Substitutions in a minibinder against a cyanobacterial TumE family protein

The target, a toxin-antitoxin system TumE family protein from Cyanophyceae, has this sequence: MIGDIFGLTLVNNDFLEIAESFTMIEGHFVTLGYRYQWMDEQKKILRKRWDNVPHFPNLSNFPHHVHIIEESNVEPSKSRNILELIELIEKELGL

The starting design is an 85-residue minibinder: MALILDANNREREINDDGDLIEVVTEVDDDRVTVTATIIRPDGSTSTLTGSGDVDDDRIELELVQVRVDADGNRVTTNLRLRRIR

Computed backbone of the complex, before any changes:
Amino acid sequence: MIGDIFGLTLVNNDFLEIAESFTMIEGHFVTLGYRYQWMDEQKKILRKRWDNVPHFPNLSNFPHHVHIIEESNVEPSKSRNILELIELIEKELGL
Amino acid sequence: MALILDANNREREINDDGDLIEVVTEVDDDRVTVTATIIRPDGSTSTLTGSGDVDDDRIELELVQVRVDADGNRVTTNLRLRRIR
Repeated sequence: MIGDIFGLTLVNNDFLEIAESFTMIEGHFVTLGYRYQWMDEQKKILRKRWDNVPHFPNLSNFPHHVHIIEESNVEPSKSRNILELIELIEKELGL
Repeated sequence: MALILDANNREREINDDGDLIEVVTEVDDDRVTVTATIIRPDGSTSTLTGSGDVDDDRIELELVQVRVDADGNRVTTNLRLRRIR
């Protein structure tokens, strides 16, 4: 298992933390776990966090879910890669 | 799909919405180049490109995103990516 953590500064200076773990299958890296955390510039306000930790088995698309503003506000989410997520965030920001 | 910035890599997938997604990472002599593309069924695209150094403690890339909607309208944005760990 291999993993890495990156930070992406968005156009409005919000911050997206990108943590992934992955393995190699048939010569390709495959994501096993992820945590994508969208915050304000100062990293004090959570806007959304997408992760696949299997805490919510009754939500659709288990184990994928999104926390919105507060940790306890959880909704189902489909699995997204970083490229899809950047576009989703930019659309939410009106960009 | 994994974000790989310190090794040569090519990932291609079609997601549940029918989008074609491709990410190519090329590393040459401590220099990384990343090209990532989403092509949607309606013909819209998003392309993310950038380059930088792959030094063992630091990866820092200036990324240029070009989005083209189905009508051909183009928007260019700049992002900054760096390794935290």

The site spans strands and a helix of the target. The strands present Ile5, Phe6, Leu8, Leu10, Phe15, Phe22 and Phe29, while the helix mixes nonpolar Leu83 and Ile86 with acidic Glu84, Glu87 and Glu90. The binder's N-terminal loop lies against the target's Phe6, Phe22 and Phe29, its sheet faces the helix, and its sixth strand forms backbone hydrogen bonds with the target's Ile5, Gly7 and Thr9.

All structures and effects described here come from computer prediction, and none is measured. Each mutant is compared with the baseline, the best design up to that point, and every substitution is in the binder.

What happens with Met1→His and Ser46→Asn? Met1, at the tip of the binder's loop, touches the target's Asn81 and makes a backbone hydrogen bond to its Thr31. Ser46, in the fourth strand, hydrogen-bonds to the target's Glu87. Computed binding goes down sharply, and the mutant is set aside. It has no reliable bound structure, so there are no new contacts to read, and either substitution could be responsible.

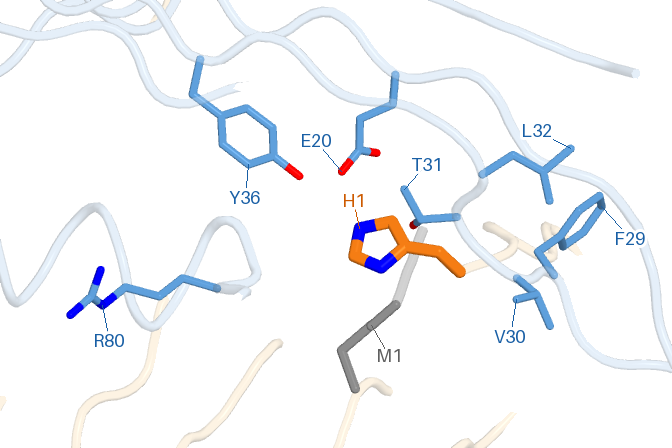
Met1→His, with the mutant laid onto the baseline's pose near the target's Glu20, Phe29 and Thr31, showing the old side chain in gray, the new one in orange and target residues in blue. These views use one predicted model apiece and draw its polar contacts as dashes; a bond that most other predictions lack is treated as absent in the text.

How do Ile4→Leu and Ile21→Arg fare? The binder's Ile4 rests on the target's Phe22 and Phe29, and Ile21, in the second strand, lies against the target's Glu84. Predicted affinity is lower, so the baseline stays. Leu4 keeps both aromatic partners and Arg21 adds a salt bridge to Glu84, which looks favorable. However, the binder's sixth strand loses touch with the target's Leu10 and Val11, and that may outweigh the new charge pair.

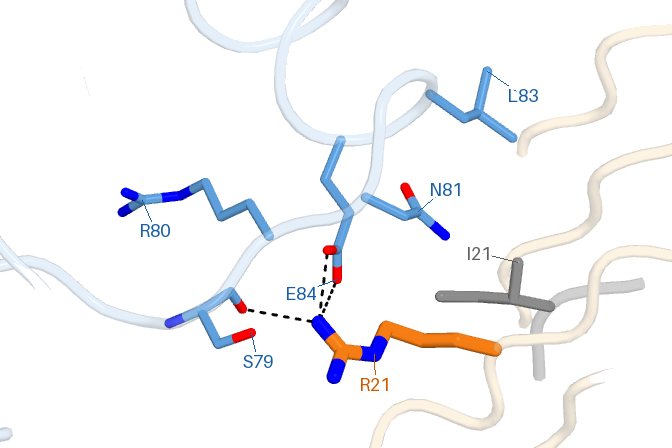
Ile21→Arg, with the target's Asn81, Leu83 and Glu84.

What about Met1→Ile with Arg80→Lys? The binder's Met1 meets the target's Thr31 and Asn81, while Arg80, in the sixth strand, both pairs with and leans on the target's Thr9. This mutant comes out behind in the prediction and is dropped. Both positions keep their backbone hydrogen bonds, but Ile1 no longer reaches Asn81 and Lys80 no longer rests on Thr9. The original side chains probably supply useful surface contact.

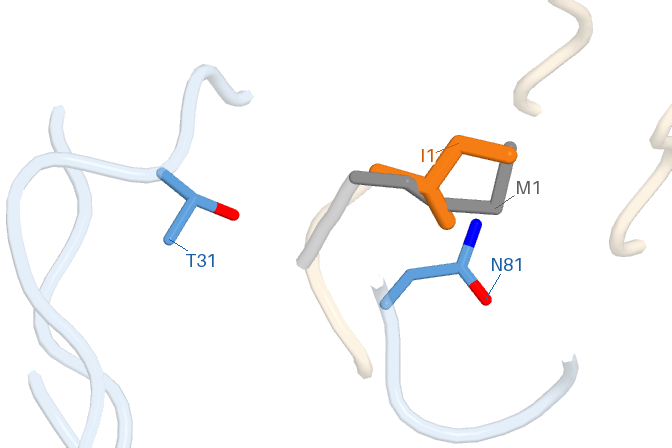
Met1→Ile, with the target's Thr31 and Asn81.

What is the effect of Arg40→Val and Leu79→Gln? Arg40, in the binder's third strand, forms a salt bridge with the target's Glu87. Leu79, in the sixth, nestles among the target's Leu8, Leu10 and Ile86. The pair is expected to reduce affinity and is not kept. Val40 makes no lasting contact, and Gln79 hydrogen-bonds to the target's Glu90 while giving up Leu10 and Ile86. A polar amide probably suits this greasy patch poorly, though the salt bridge is lost at the same time.

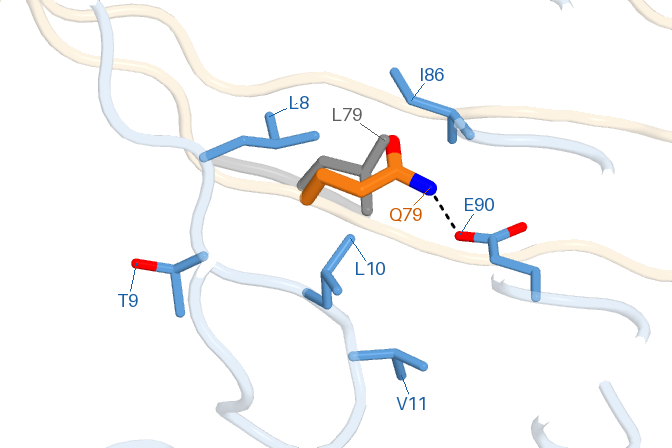
Leu79→Gln, with the target's Leu8, Leu10, Ile86 and Glu90.

How does the binder respond to Met1→Phe and Ser46→Asp? Its Met1 again starts beside the target's Thr31 and Asn81, and its Ser46 bonded to the target's Glu87. Predicted affinity is far lower, and the baseline stands. No dependable pose emerges. Asp46 would put a negative charge beside Glu87, but neutral asparagine also appears in a mutant that fares badly. Both mutants carry a ring at position 1 as well, so the cause remains open.

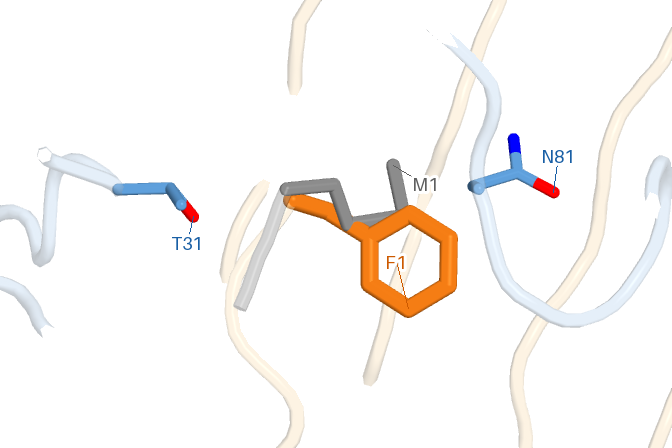
Met1→Phe, with the target's Thr31 and Asn81.

What comes of Ile38→Val and Arg82→Glu? Ile38, in the binder's third strand, touches the target's Leu83. Arg82 pairs through its backbone with the target's Gly7, and its positive charge lies near the target's Lys43. Computed binding goes down, and neither substitution is retained. Val38 still touches Leu83, while Glu82 keeps the backbone pairing and removes the like-charge pair. These contacts do not explain the decline.

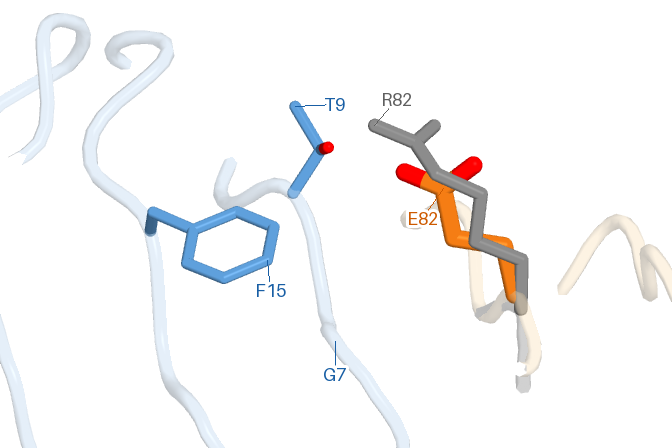
Arg82→Glu, with the target's Gly7, Thr9 and Phe15.

Where do Glu11→Gln and Ser46→Ile lead? Glu11, in the binder's first strand, hydrogen-bonds to the backbone of the target's Phe29, and Ser46 to the target's Glu87. The mutant comes out ahead in the prediction and becomes the baseline. Gln11 has no consistent partner, and Ile46 lies against Glu87 without the hydrogen bond. Isoleucine favors strands and can cover the nonpolar stem of a glutamate, while Gln11 removes a negative charge from a binder facing an acidic target. Either could account for the gain.

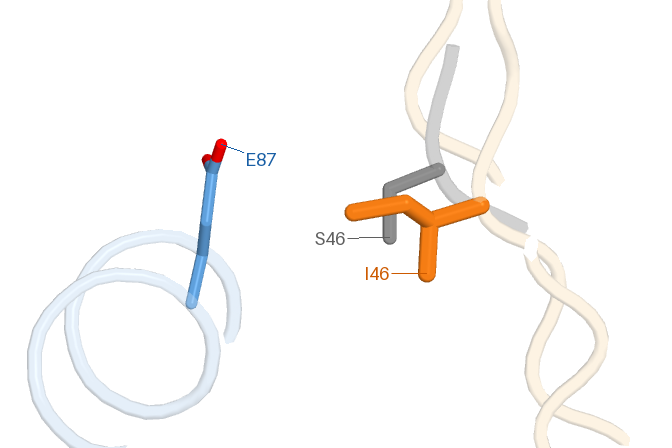
Ser46→Ile, with the target's Glu87.

What do Glu13→Tyr and Ile84→Gln do? The binder's Glu13 hydrogen-bonds to the target's Asn81 and sits near the like charge of its Glu84. The binder's Ile84, near the end of the sixth strand, pairs with the target's Ile5 and nestles against Ile5, Phe6, Phe15 and Glu17. The substitutions are expected to reduce affinity greatly and are discarded. The complex cannot be modelled with confidence. Putting a polar group in the largely hydrophobic pocket around binder position 84 is a plausible cause, though Tyr13 may contribute.

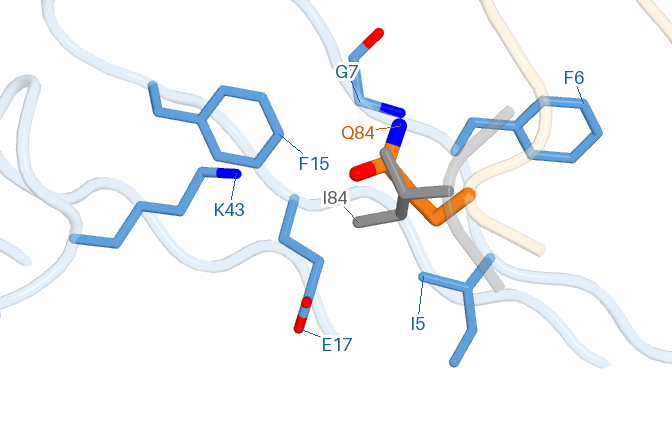
Ile84→Gln, with the target's Ile5, Phe6, Phe15 and Glu17.

How do Ile4→Tyr and Ala36→Met compare with the baseline? The binder's Ile4 contacts the target's Phe22 and Phe29, and Ala36, in the third strand, touches the target's Leu83. Predicted affinity is about the same, so the baseline is unchanged. Tyr4 keeps both phenylalanines, and Met36 reaches the target's Ile82 as well as Leu83. There seems to be room for the larger side chains but no net benefit, unless opposing effects cancel.

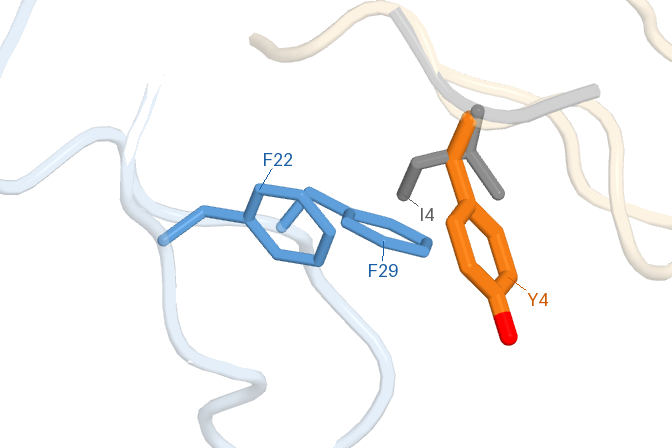
Ile4→Tyr, with the target's Phe22 and Phe29.

What follows from Ile38→Lys and Gln65→His? The binder's Ile38 lies on the target's Leu83, and Gln65, in the fifth strand, hydrogen-bonds to the target's Glu90. Computed binding goes up, and both are carried forward. Lys38 forms a salt bridge with the target's Glu84. His65 settles against the target's Ile86 and Glu87 and hydrogen-bonds to the backbone of Leu83, which the binder's Ile46 and Leu48 now also touch. The pair probably matches the helix's mix of acidic and nonpolar surface better, although their shares cannot be separated.

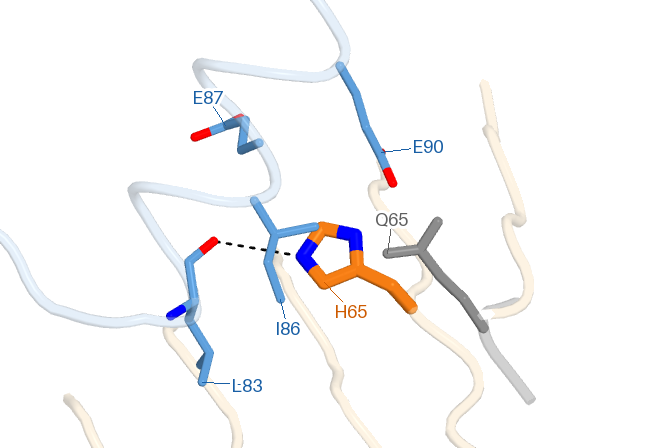
Gln65→His, with the target's Leu83, Ile86, Glu87 and Glu90.

What happens with Ala2→Val and Ile84→Leu? The binder's Ala2 touches the target's Phe22, and its Ile84 occupies the pocket of the target's Ile5, Phe6, Phe15 and Glu17. The combination is expected to enhance affinity, making it the new baseline. Val2 spreads across the target's Glu20, Phe22 and Thr31. Leu84 keeps the backbone pairing and hydrophobic partners, trading Glu17 for the target's Gly7. A fuller fit at either end of the binder may be the reason, and unlike glutamine, leucine keeps the pocket nonpolar.

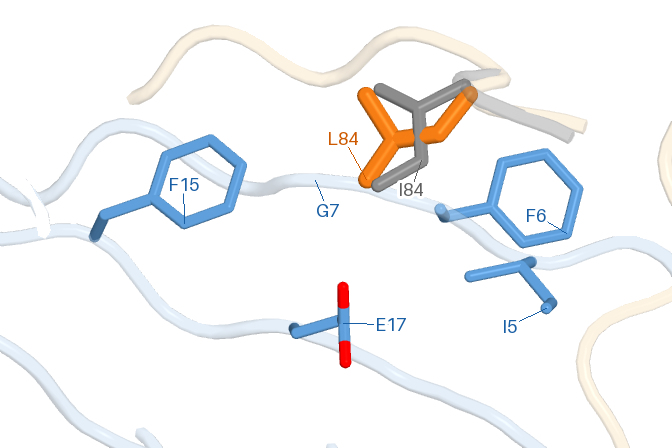
Ile84→Leu, with the target's Ile5, Phe6, Gly7, Phe15 and Glu17.

How do Ile4→Phe and Gln11→Tyr turn out? The binder's Ile4 spans the target's Phe22 and Phe29, and in this baseline Gln11 also touches Phe29. The mutant falls behind in the prediction and is not adopted. Phe4 keeps Phe29 but leaves Phe22 for the target's Met1, and Tyr11 moves to the target's Val30. Since tyrosine at position 4 was tolerated earlier, a ring there is unlikely to be the whole story. Two new rings around Phe29 may shift the loop together.

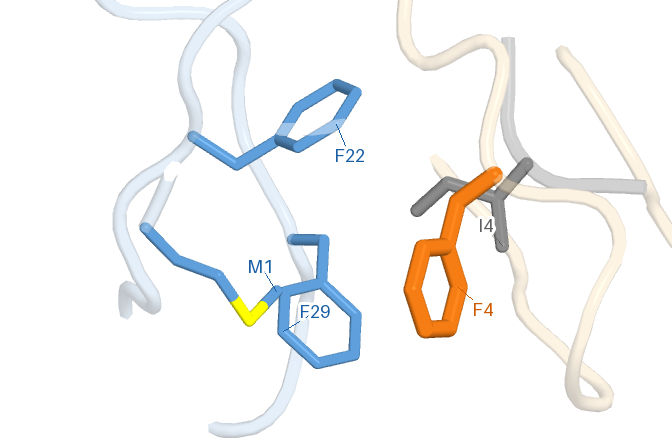
Ile4→Phe, with the target's Met1, Phe22 and Phe29.

What is the result of Leu48→Ile and Leu79→Glu? Leu48, in the binder's fourth strand, covers the target's Leu83 and Ile86, and Leu79 sits among the target's Leu8, Leu10 and Ile86. Computed binding drops steeply, leaving the baseline in place. Both positions lose Ile86. Glu79 also loses Leu10 and brings its charge near the target's Glu90, and the salt bridge from the binder's Lys38 disappears. Taken with the glutamine mutant, this suggests position 79 needs a hydrophobic side chain, with an acid especially ill suited.

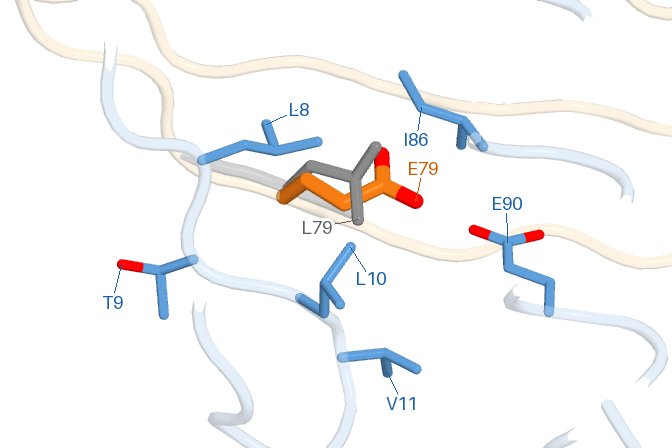
Leu79→Glu, with the target's Leu8, Leu10, Ile86 and Glu90.

What about Arg82→Lys with Arg83→Val? The binder's Arg82 pairs with the target's Gly7, near its Lys43. The binder's Arg83 lies along the target's Phe6 and Asp4 and forms a salt bridge with the latter. Predicted affinity is much lower, and the mutant is set aside. Its pose is too uncertain to interpret. Valine can neither pair with Asp4 nor reach as far across Phe6, which is a likely cost. Yet both mutants that replace Arg82 fall behind, so that arginine may matter too.

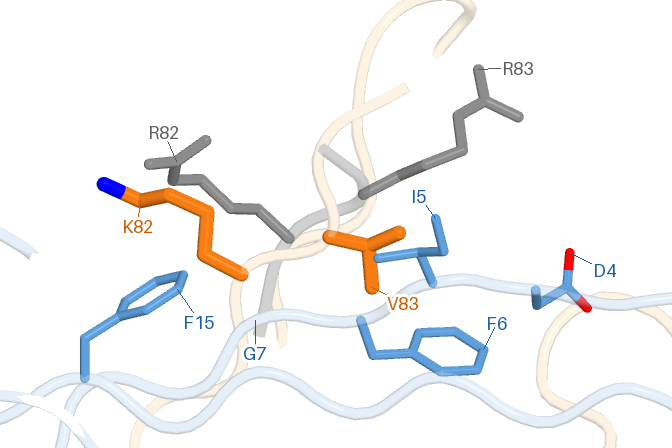
Arg83→Val and Arg82→Lys, with the target's Asp4, Phe6 and Gly7.

What is the effect of Arg40→Gln and Ile59→Val? The binder's Arg40 forms a salt bridge with the target's Glu87, and Ile59, in the fifth strand, touches the target's Phe6. Computed binding is essentially unchanged, and the baseline is retained. Gln40 and Val59 only graze their partners. The salt bridge from the binder's Lys38 also goes, while its Glu13 and Asn15 regain hydrogen bonds to the target's Asn81 and Glu84. Polar contacts here seem able to stand in for one another, which points to Leu79→Gln as the likelier cost in the earlier mutant carrying Val40.

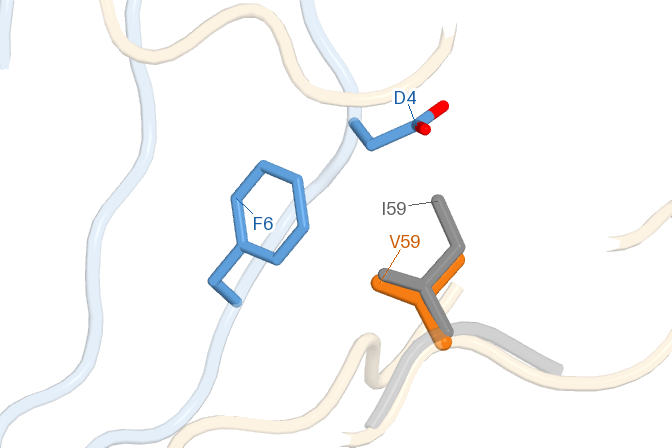
Ile59→Val, with the target's Asp4 and Phe6.

How do Leu3→Tyr and Asn78→Lys fare? The binder's Leu3 rests on the target's Phe6 and makes a backbone hydrogen bond to its Glu20. Asn78, in the sixth strand, just brushes the target's Val11. The mutant comes out far behind in the prediction and is dropped. Lys78 remains marginal, but Tyr3 holds no stable contact, and its neighbors Val2 and Ile4 lose the target's Glu20 and Phe22, respectively. The bulkier tyrosine probably fails to fit and pulls the loop away.

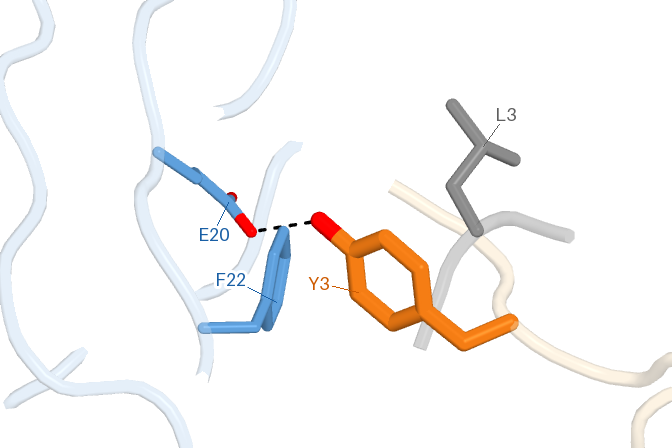
Leu3→Tyr, with the old binder laid onto the new pose beside the target's Glu20 and Phe22.

The best design overall carries Ala2→Val, Glu11→Gln, Ile38→Lys, Ser46→Ile, Gln65→His and Ile84→Leu. Its interface is modelled with confidence, and it comes out far ahead of the starting design in the prediction.

Its sequence is: MVLILDANNRQREINDDGDLIEVVTEVDDDRVTVTATKIRPDGSTITLTGSGDVDDDRIELELVHVRVDADGNRVTTNLRLRRLR

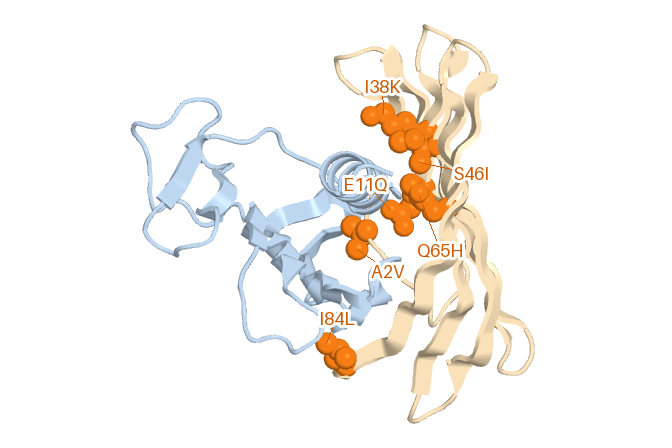
The final complex, with the target in pale blue, the binder in pale orange and the side chains that differ from the start as orange spheres.

What does this target want from a binder? The predictions favor a strand that pairs with the target's Ile5, Gly7 and Thr9 and is anchored by hydrophobic side chains: binder Leu79 among the target's Leu8, Leu10 and Ile86, and binder Leu84 against its Ile5, Phe6 and Phe15. Between these, the binder's arginines at 80, 82 and 83 are best kept, with Arg83 reaching the target's Asp4. In the binder's loop, they favor Met1 followed by aliphatic Val2, Leu3 and Ile4 over the target's Phe6, Phe22 and Phe29. Facing the helix, they favor binder Ile46, Leu48 and His65 over the target's Leu83, Ile86 and Glu87, with binder Lys38 beside Glu84, while binder Arg40 appears replaceable.

The predictions argue against polar side chains at binder positions 79 and 84, rings at 1 and 3, and asparagine or aspartate at 46. An added salt bridge is no guarantee of a predicted gain, particularly if hydrophobic contact is lost. Because the substitutions come in pairs, each preference for a single position remains an inference.